Client: The target is a DUF86 domain-containing protein from Bacillota: MSKIEWEVLQEKLAALLQYYKELKTLEGITWEEYSQNYLYKRAVERLIQLMVEVATDINNMLLKSLGKGPTPDYFSSFVELAEAGVIPMDFALEIAPSTGLRNVIVHEYQKLDDRIVYASIKKTLTYYFRYLQLITDYVNSLK

The starting binder is a nanobody: EVQLVESGGGLVQAGGSLRLSCVASGINVYSSKMAWYRQPPGNERDWVATIVAGKTRYADSVKGRFTVSRDNAKNTLYLQMNSLEPEDTATYYCWDGWFDIWGQGTLVTVSS

Predicted starting complex, target first:
């Protein structure tokens, strides 16, 4: 991986960590608070989208460094990363469906169910923190 | 709104076959972790089969007799049930693993 590619990867990891921290500040809100405050809704929706998108960018950068092409969709990027040995397959199969939520947010927004987004806050935090741990461990092992 | 709607249940004699459908809206079945569960009368809900990323897993009690599949164009999850036994009598539910959403269920009764 070139020095420039390495720097871009580190910037994306830092961005993902920052989005994680921002979403973490919202973990404790109640359904009543969330449902009555459009600012919470917009923040959570955007943070989930950004986290999935940045993680997909990271996945494809790592796959490229292993001589693999970009994946056809966000879901596949997690599965192929596991096939390459970067993250465990069982974890990849658990986190990859988060891309389905991002697709509803981006492509079917008028059908978006606020209860489902609210319920995804804790699950997104859990899986993306573990993702950060796994990717950090992998990247450190390359030194 | 994410919704799962099962259909295809009914009364069938032992040894027969049924195909259950689960039509999804608000999610894409192809990029989801989906499963079938069943609840026999008076009992708890039991896992039957899971599909994610084209990989399938089955409970030992149904392996070789049941097949899970998907149709992306119809956004539908299927459960093909062959060689049905009276012990397969249950309400069958489809489930989405990310949202933890269940359908309303479809009743399958297998008579001897």
């Amino acid at each position: 991986m070139s020095k420039i590619e390495w720097e871009v990867l580190q910037e994306k990891l830092a961005a993902l960590l920052q989005y994680y921290k921002e979403l973490k500040t919202l973990e404790g809100i109640t359904w009543e608070e969330y449902s009555q405050n459009y600012l919470y809704k917009r923040a959570v929706e955007r943070l989930i989208q950004l986290m999935v998108e940045v993680a997909t960018d990271i996945n494809n950068m790592l796959l490229k460094s292993l001589g693999k092409g970009p994946t056809p969709d966000y879901f596949s990027s997690f599965v192929e990363l596991a096939e390459a040995g970067v993250i465990p397959m069982d974890f990849a199969l658990e986190i990859a469906p988060s891309t389905g939520l991002r697709n509803v947010i981006v492509h079917e927004y008028q059908k978006l169910d606020d209860r489902i987004v609210y319920a995804s806050i804790k699950k997104t935090l859990t899986y993306y923190f573990r993702y950060l741990q796994l990717i950090t461990d992998y990247v450190n092992s390359l030194k | 709104e994410v919704q799962l709607v099962e259909s295809g249940g009914g009364l069938v004699q032992a040894g027969g076959s049924l195909r259950l459908s689960c039509v999804a809206s608000g999610i894409n079945v192809y990029s989801s972790k989906m499963a079938w569960y069943r609840q026999p009368p008076g009992n708890e809900r039991d896992w039957v089969a899971t599909i994610v990323a084209g990989k399938t897993r089955y409970a030992d009690s149904v392996k070789g007799r049941f097949t899970v599949s998907r149709d992306n164009a119809k956004n539908t999850l299927y459960l093909q049930m062959n060689s049905l036994e009276p012990e397969d009598t249950a309400t069958y539910y489809c489930w989405d693993g990310w949202f933890d959403i269940w359908g309303q269920g479809t009743l399958v009764t297998v008579s001897s």

Where do they meet?

Consultant: On a mostly helical surface of the target. Numbering runs sequentially along each chain, not by an antibody scheme. The binder's CDR1 and CDR2 loops cover target Phe75, Met89, Leu93 and Glu94, while CDR3 lies against Pro97, Leu101, Ile116, Lys123 and their neighbours. Every structure and outcome here is computed, and none is measured.

Client: Each step alters the parent, meaning the best design so far. The first combines Ser31Ile, Gly97His and Trp98Tyr. Ser31 touches target Phe75, and the backbones of Gly97 and Trp98 hydrogen-bond to target Lys123. Trp98 also spans target Pro97, Ser98, Lys123, Thr124 and Tyr127 and bonds to Ser120. What happens?

Consultant: By the model, this variant is far less likely to bind, and it has no reliable placement. Tyrosine may cover too little of the tryptophan's site, or histidine may crowd it, but the substitutions cannot be judged separately.

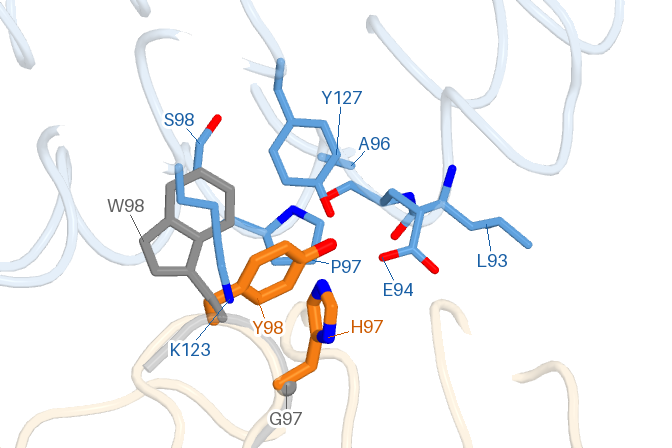
Trp98Tyr and Gly97His overlaid on the parent's pose near target Pro97, Lys123 and Tyr127, with old side chains gray, new ones orange and target residues blue. These views use one predicted model apiece and draw its polar contacts as dashes; the text goes by what most predictions agree on, which may be fewer bonds.

Client: What about Phe99Ile in CDR3? The phenylalanine rests against target Leu101 and Ile116.

Consultant: It is predicted to stabilize the complex, and the variant becomes the parent. Isoleucine keeps both partners. Binder Lys33 gains contact with target Pro97, while Trp98 loses its bond to target Ser120. A compact, branched side chain probably fits this aliphatic patch better than a ring.

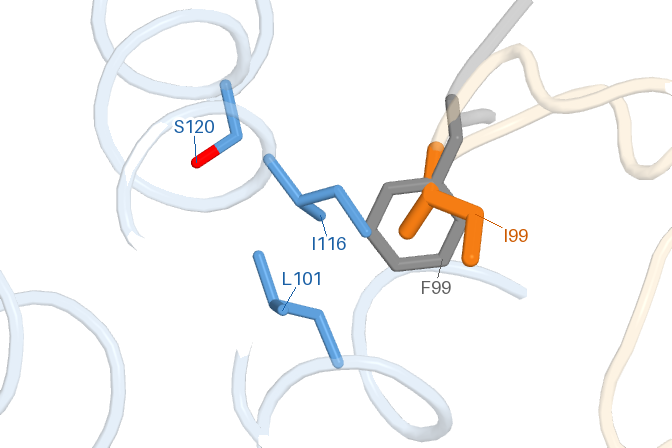
Phe99Ile beside target Leu101, Ile116 and Ser120.

Client: And Ser31Met, where the CDR1 serine meets target Phe75?

Consultant: Predicted binding is essentially unchanged, so the parent stays. Methionine reaches target Asp73 as well as Phe75, but a greasy chain may gain little from touching a carboxylate.

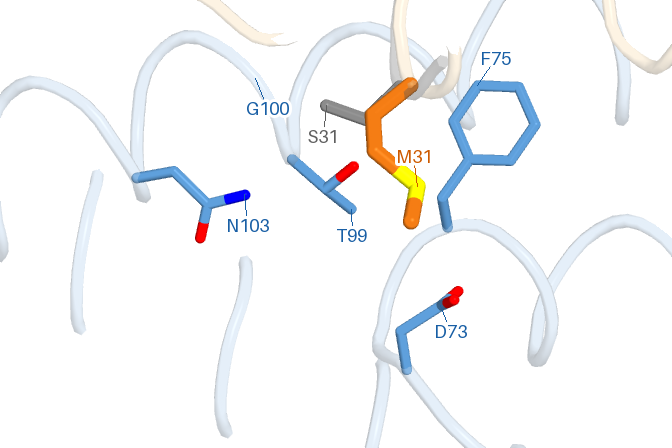
Ser31Met near target Asp73, Phe75 and Asn103.

Client: Now take Ser31Asn, Lys55Arg and Gly97Ser. Ser31 is on target Phe75, Lys55 in CDR2 lies along target Met89 and Leu93, and Gly97 bonds to target Lys123.

Consultant: The model makes this design more likely to bind, and all three substitutions carry forward. Each new residue keeps its predecessor's partners, and Lys33 loses its contact with target Pro97, so the contacts do not explain the gain.

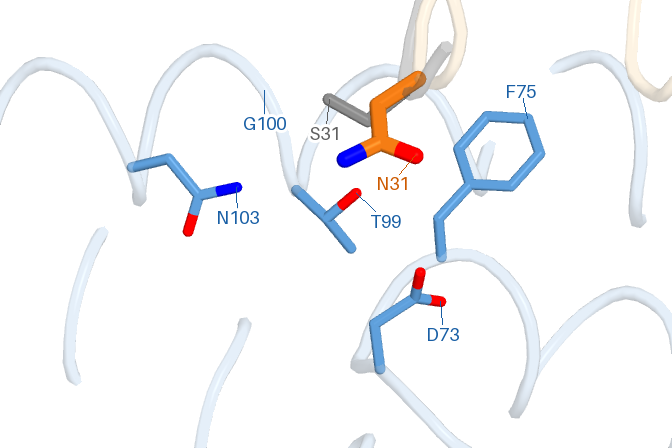
Ser31Asn near target Asp73, Phe75 and Asn103.

Client: How do Gly26Tyr, Asn31Leu and Ile99Arg fare? Gly26 in CDR1 grazes target Val104 and Lys111, Asn31 touches target Phe75, and Ile99 touches target Ile116.

Consultant: Together they are predicted to destabilize the complex. On the target, Tyr26 now leans on Lys111, Leu31 keeps Phe75 and Arg99 keeps Ile116. Putting a charge beside a hydrophobic patch is a plausible cost, though this step does not isolate it.

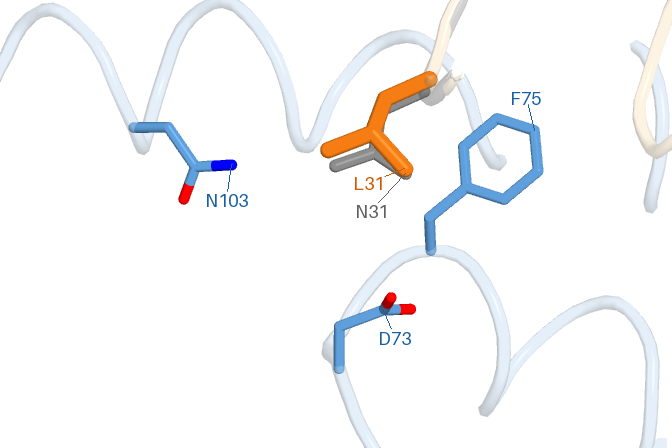
Asn31Leu near target Asp73, Phe75 and Asn103.

Client: Suppose Gly26Tyr comes with Ile27Leu and Lys33Ile. Gly26 and Ile27 both skim target Val104, and Lys33 forms a salt bridge with target Glu94.

Consultant: A large destabilization is predicted. Ile33 touches target Leu93 and Glu94 but cannot pair with the charge. Tyr26 moves to target Ile116, Leu27 meets target Lys111, and Arg55 loses target Met89. Binder Val2, Tyr30 and Ser32 pick up contacts, suggesting a shifted pose, but these apparently do not make up for the losses, of which the salt bridge may matter most.

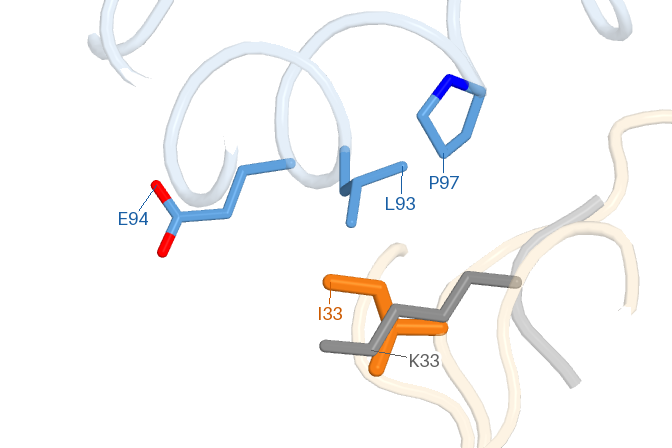
Lys33Ile beside target Leu93, Glu94 and Pro97.

Client: And Gly26Tyr with Arg55Pro and Ile99Val? Gly26 has only its light contacts, Arg55 covers target Met89 and Leu93, and Ile99 meets target Ile116.

Consultant: Binding becomes much less likely in the model, which finds no dependable pose. Proline removes a long side chain and constrains the CDR2 backbone, while valine shortens the reach toward target Ile116. Either could contribute, as could the tyrosine.

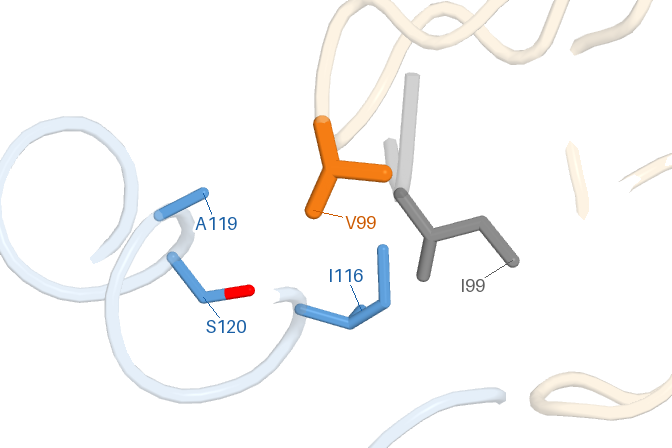
Ile99Val near target Ile116, Ala119 and Ser120.

Client: Next come Tyr30Ser, Arg55Met and Ile99Arg. Tyr30 in CDR1 brushes target Phe75, with Arg55 still on target Met89 and Leu93, and Ile99 on target Ile116.

Consultant: This set is predicted to destabilize the complex greatly, leaving its arrangement uncertain. Methionine keeps length at position 55 but drops the positive charge near target Glu83, and arginine again brings charge to a nonpolar spot. The blame may be shared.

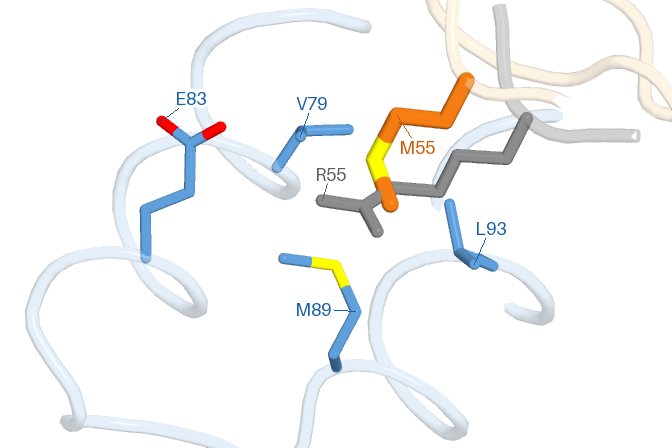
Arg55Met among target Val79, Glu83, Met89 and Leu93.

Client: What does Ile99Phe do alone, restoring the ring where isoleucine meets target Ile116?

Consultant: The variant is less likely to bind, by the model. Phenylalanine touches target Leu101 and Ile116, and Trp98 regains its hydrogen bond to target Ser120. Isoleucine has now been favored in two backgrounds, which suggests that the shape at position 99 matters more than that bond.

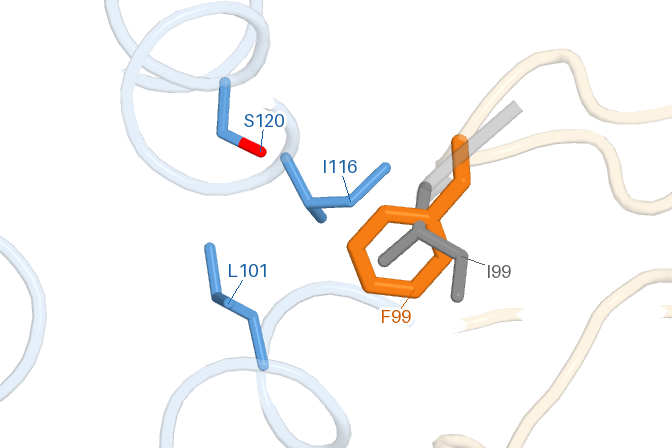
Ile99Phe beside target Leu101, Ile116 and Ser120.

Client: What about Met34Leu? This CDR1 methionine has no lasting contact with the target.

Consultant: The predicted stability is about the same, and the parent is kept. Leucine also stays off the target, although binder Tyr30 gains a hydrogen bond to target Asp73. This position usually faces the nanobody's core, where a similar hydrophobic residue may serve equally well.

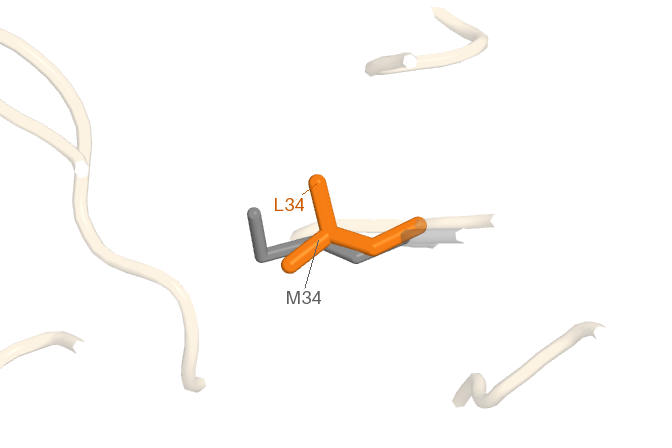
Met34Leu, with no target residue close enough to be drawn.

Client: Consider Val52Leu, Arg55Trp and Trp98Gln. Val52 and Arg55 share target Leu93, and Arg55 also meets Met89. Trp98 keeps its broad footprint, now including target Leu101.

Consultant: The model rates binding far less likely and cannot settle on a pose. Glutamine gives up the wide aromatic face in CDR3, while bulkier residues may crowd CDR2. The effects are inseparable here.

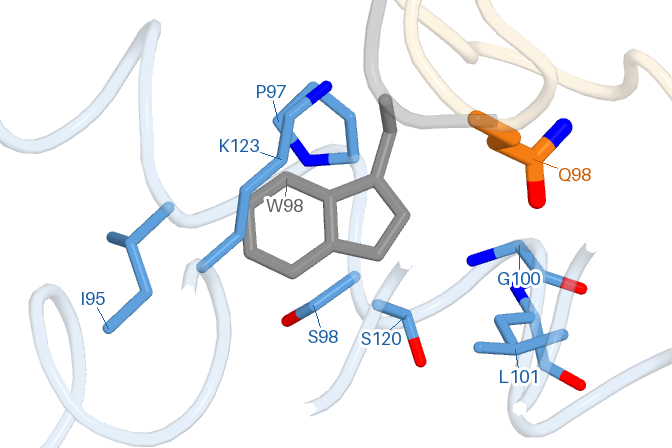
Trp98Gln near target Pro97, Ser98, Leu101 and Lys123.

Client: How about Ser32Arg, Val52Pro and Arg55Gln? Ser32 lightly touches target Phe75 and Pro97, and the two CDR2 residues cover target Leu93.

Consultant: They are predicted to destabilize the complex severely, with no trustworthy contacts to read. Arginine may be too large for the serine's space, proline may distort the loop, and glutamine removes a charge near target Glu83.

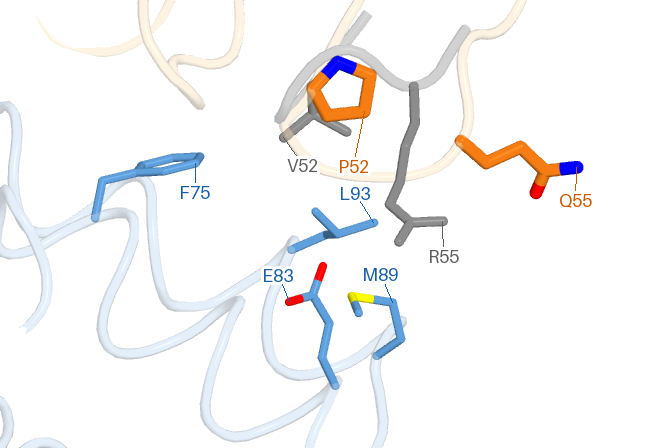
Arg55Gln and Val52Pro near target Phe75, Glu83, Met89 and Leu93.

Client: Then Ala53Val, Arg55Lys and Ile101Arg? Ala53 sits against target Phe75, Arg55 against target Met89 and Leu93, and binder Ile101 just reaches target Ile116.

Consultant: This variant is much less likely to bind, by the model, and its placement is unresolved. Lysine at position 55 was compatible with binding in earlier predictions, so suspicion falls more on valine crowding target Phe75 or arginine approaching target Ile116.

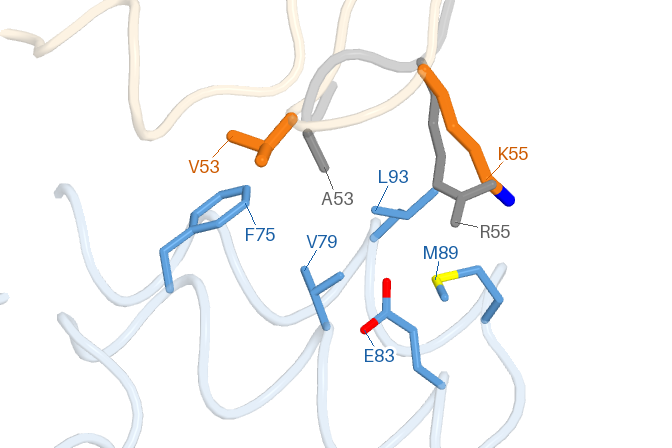
Ala53Val and Arg55Lys near target Phe75, Glu83, Met89 and Leu93.

Client: What of Trp98Lys by itself? The tryptophan lies among target Pro97, Ser98, Leu101, Lys123, Thr124 and Tyr127.

Consultant: That single substitution is predicted to destabilize the complex drastically, and no credible pose remains. A thin, flexible chain probably cannot replace the indole's flat surface, and its charge may repel target Lys123. Here the loss does belong to position 98.

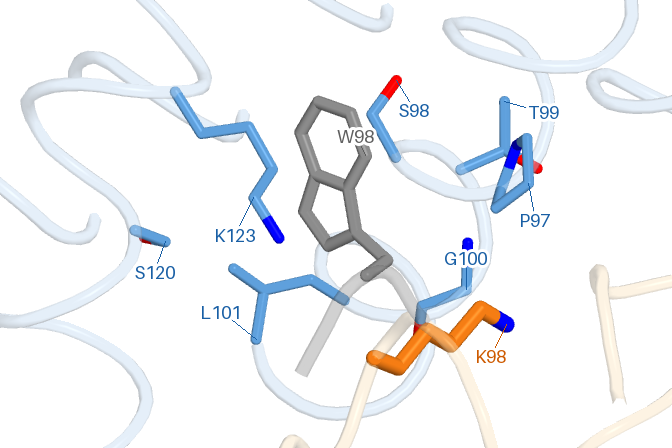
Trp98Lys overlaid on the parent's pose near target Pro97, Leu101 and Lys123.

Client: And Ala53Leu, Arg55Leu and Trp98Asn? These replace the contacts with target Phe75, with target Met89 and Leu93, and with the site around target Lys123.

Consultant: Modelled binding is again far less likely, without a reliable structure. Asparagine is much too small to stand in for the indole, which could be reason enough, so this says little about either leucine.

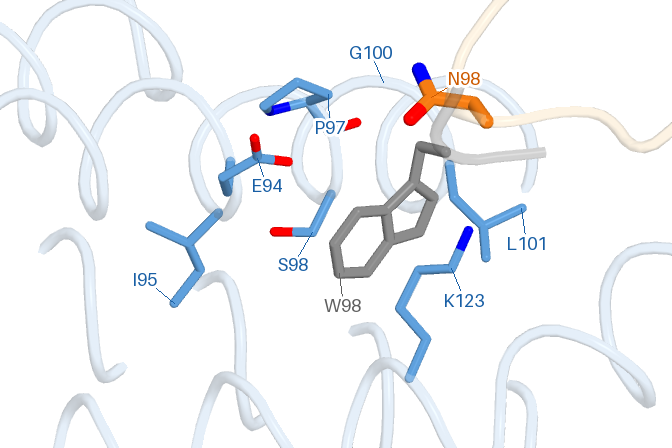
Trp98Asn overlaid on the parent's pose near target Pro97, Ser98, Leu101 and Lys123.

Client: Now Asn28Lys, Asn31Met and Ser97Ala. Asn28 in CDR1 has no regular partner, Asn31 touches target Phe75, and the Ser97 backbone bonds to target Lys123.

Consultant: The combination is predicted to stabilize the complex and becomes the parent. Met31 extends across target Phe75, Thr99, Gly100 and Asn103, and Lys28 grazes that same Asn103. Ala97 keeps the backbone bond, while framework Val2 gains contact and a backbone hydrogen bond with target Lys111. The wider coverage by methionine may help, but Ser31Met alone was neutral, so any benefit seems to depend on the other substitutions.

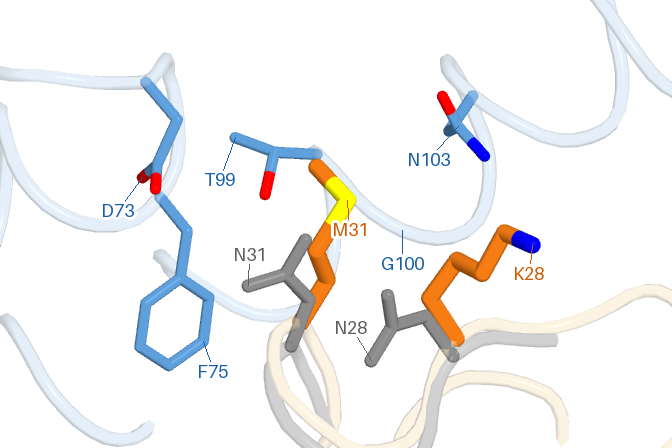
Asn31Met and Asn28Lys near target Phe75, Thr99, Gly100 and Asn103.

Client: What does Ser32Tyr do? The serine only skims target Phe75 and Pro97.

Consultant: It makes binding far less likely, by the model, which can no longer place the nanobody with confidence. There is probably no room for a large side chain here, which would also fit the variant carrying Ser32Arg.

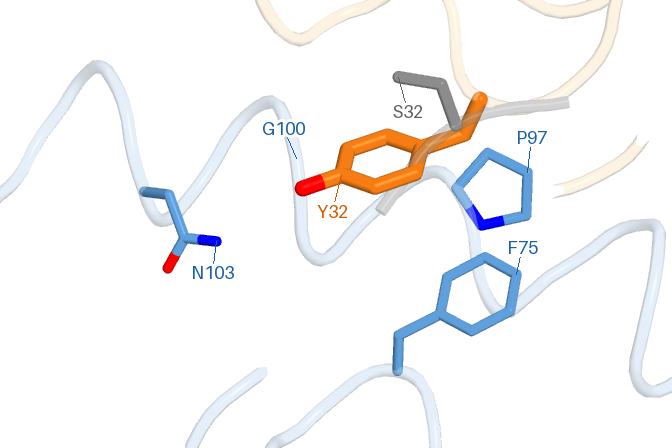
Ser32Tyr near target Phe75, Pro97, Gly100 and Asn103.

Client: Which design comes out best overall?

Consultant: The one carrying Asn28Lys, Ser31Met, Lys55Arg, Gly97Ala and Phe99Ile relative to the start: EVQLVESGGGLVQAGGSLRLSCVASGIKVYMSKMAWYRQPPGNERDWVATIVAGRTRYADSVKGRFTVSRDNAKNTLYLQMNSLEPEDTATYYCWDAWIDIWGQGTLVTVSS

By the model, it is far more likely to bind than the starting nanobody. Its interface is confidently predicted and includes a salt bridge from Arg55 to target Glu83.

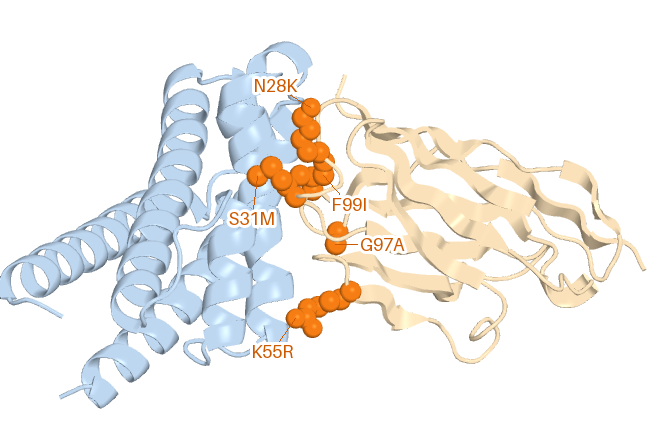
The whole final complex, with the target pale blue, the binder pale orange and side chains that differ from the start as orange spheres.

Client: So what does this target want from a binder?

Consultant: In CDR3, the predictions favor tryptophan at 98, spread from target Pro97 to Tyr127. Beside it they favor a small residue at 97, whose backbone bonds to target Lys123, and isoleucine over phenylalanine at 99, against target Leu101 and Ile116. Binder Val2 and Ile101 complete the nonpolar cover of Ile116.

In the other loops, the favored design pairs Lys33 with target Glu94 and Arg55 with target Glu83, puts compact Val52 and Ala53 against target Leu93 and Phe75, and keeps Ser32 small. Position 31 is more tolerant, with methionine reaching furthest.

The clearest things to avoid are lysine in place of Trp98 and tyrosine at 32. Other replacements of Trp98, loss of the charge at 33 or 55, proline or extra bulk in CDR2, and arginine near target Ile116 also look unfavorable, though those predictions all come from combined substitutions.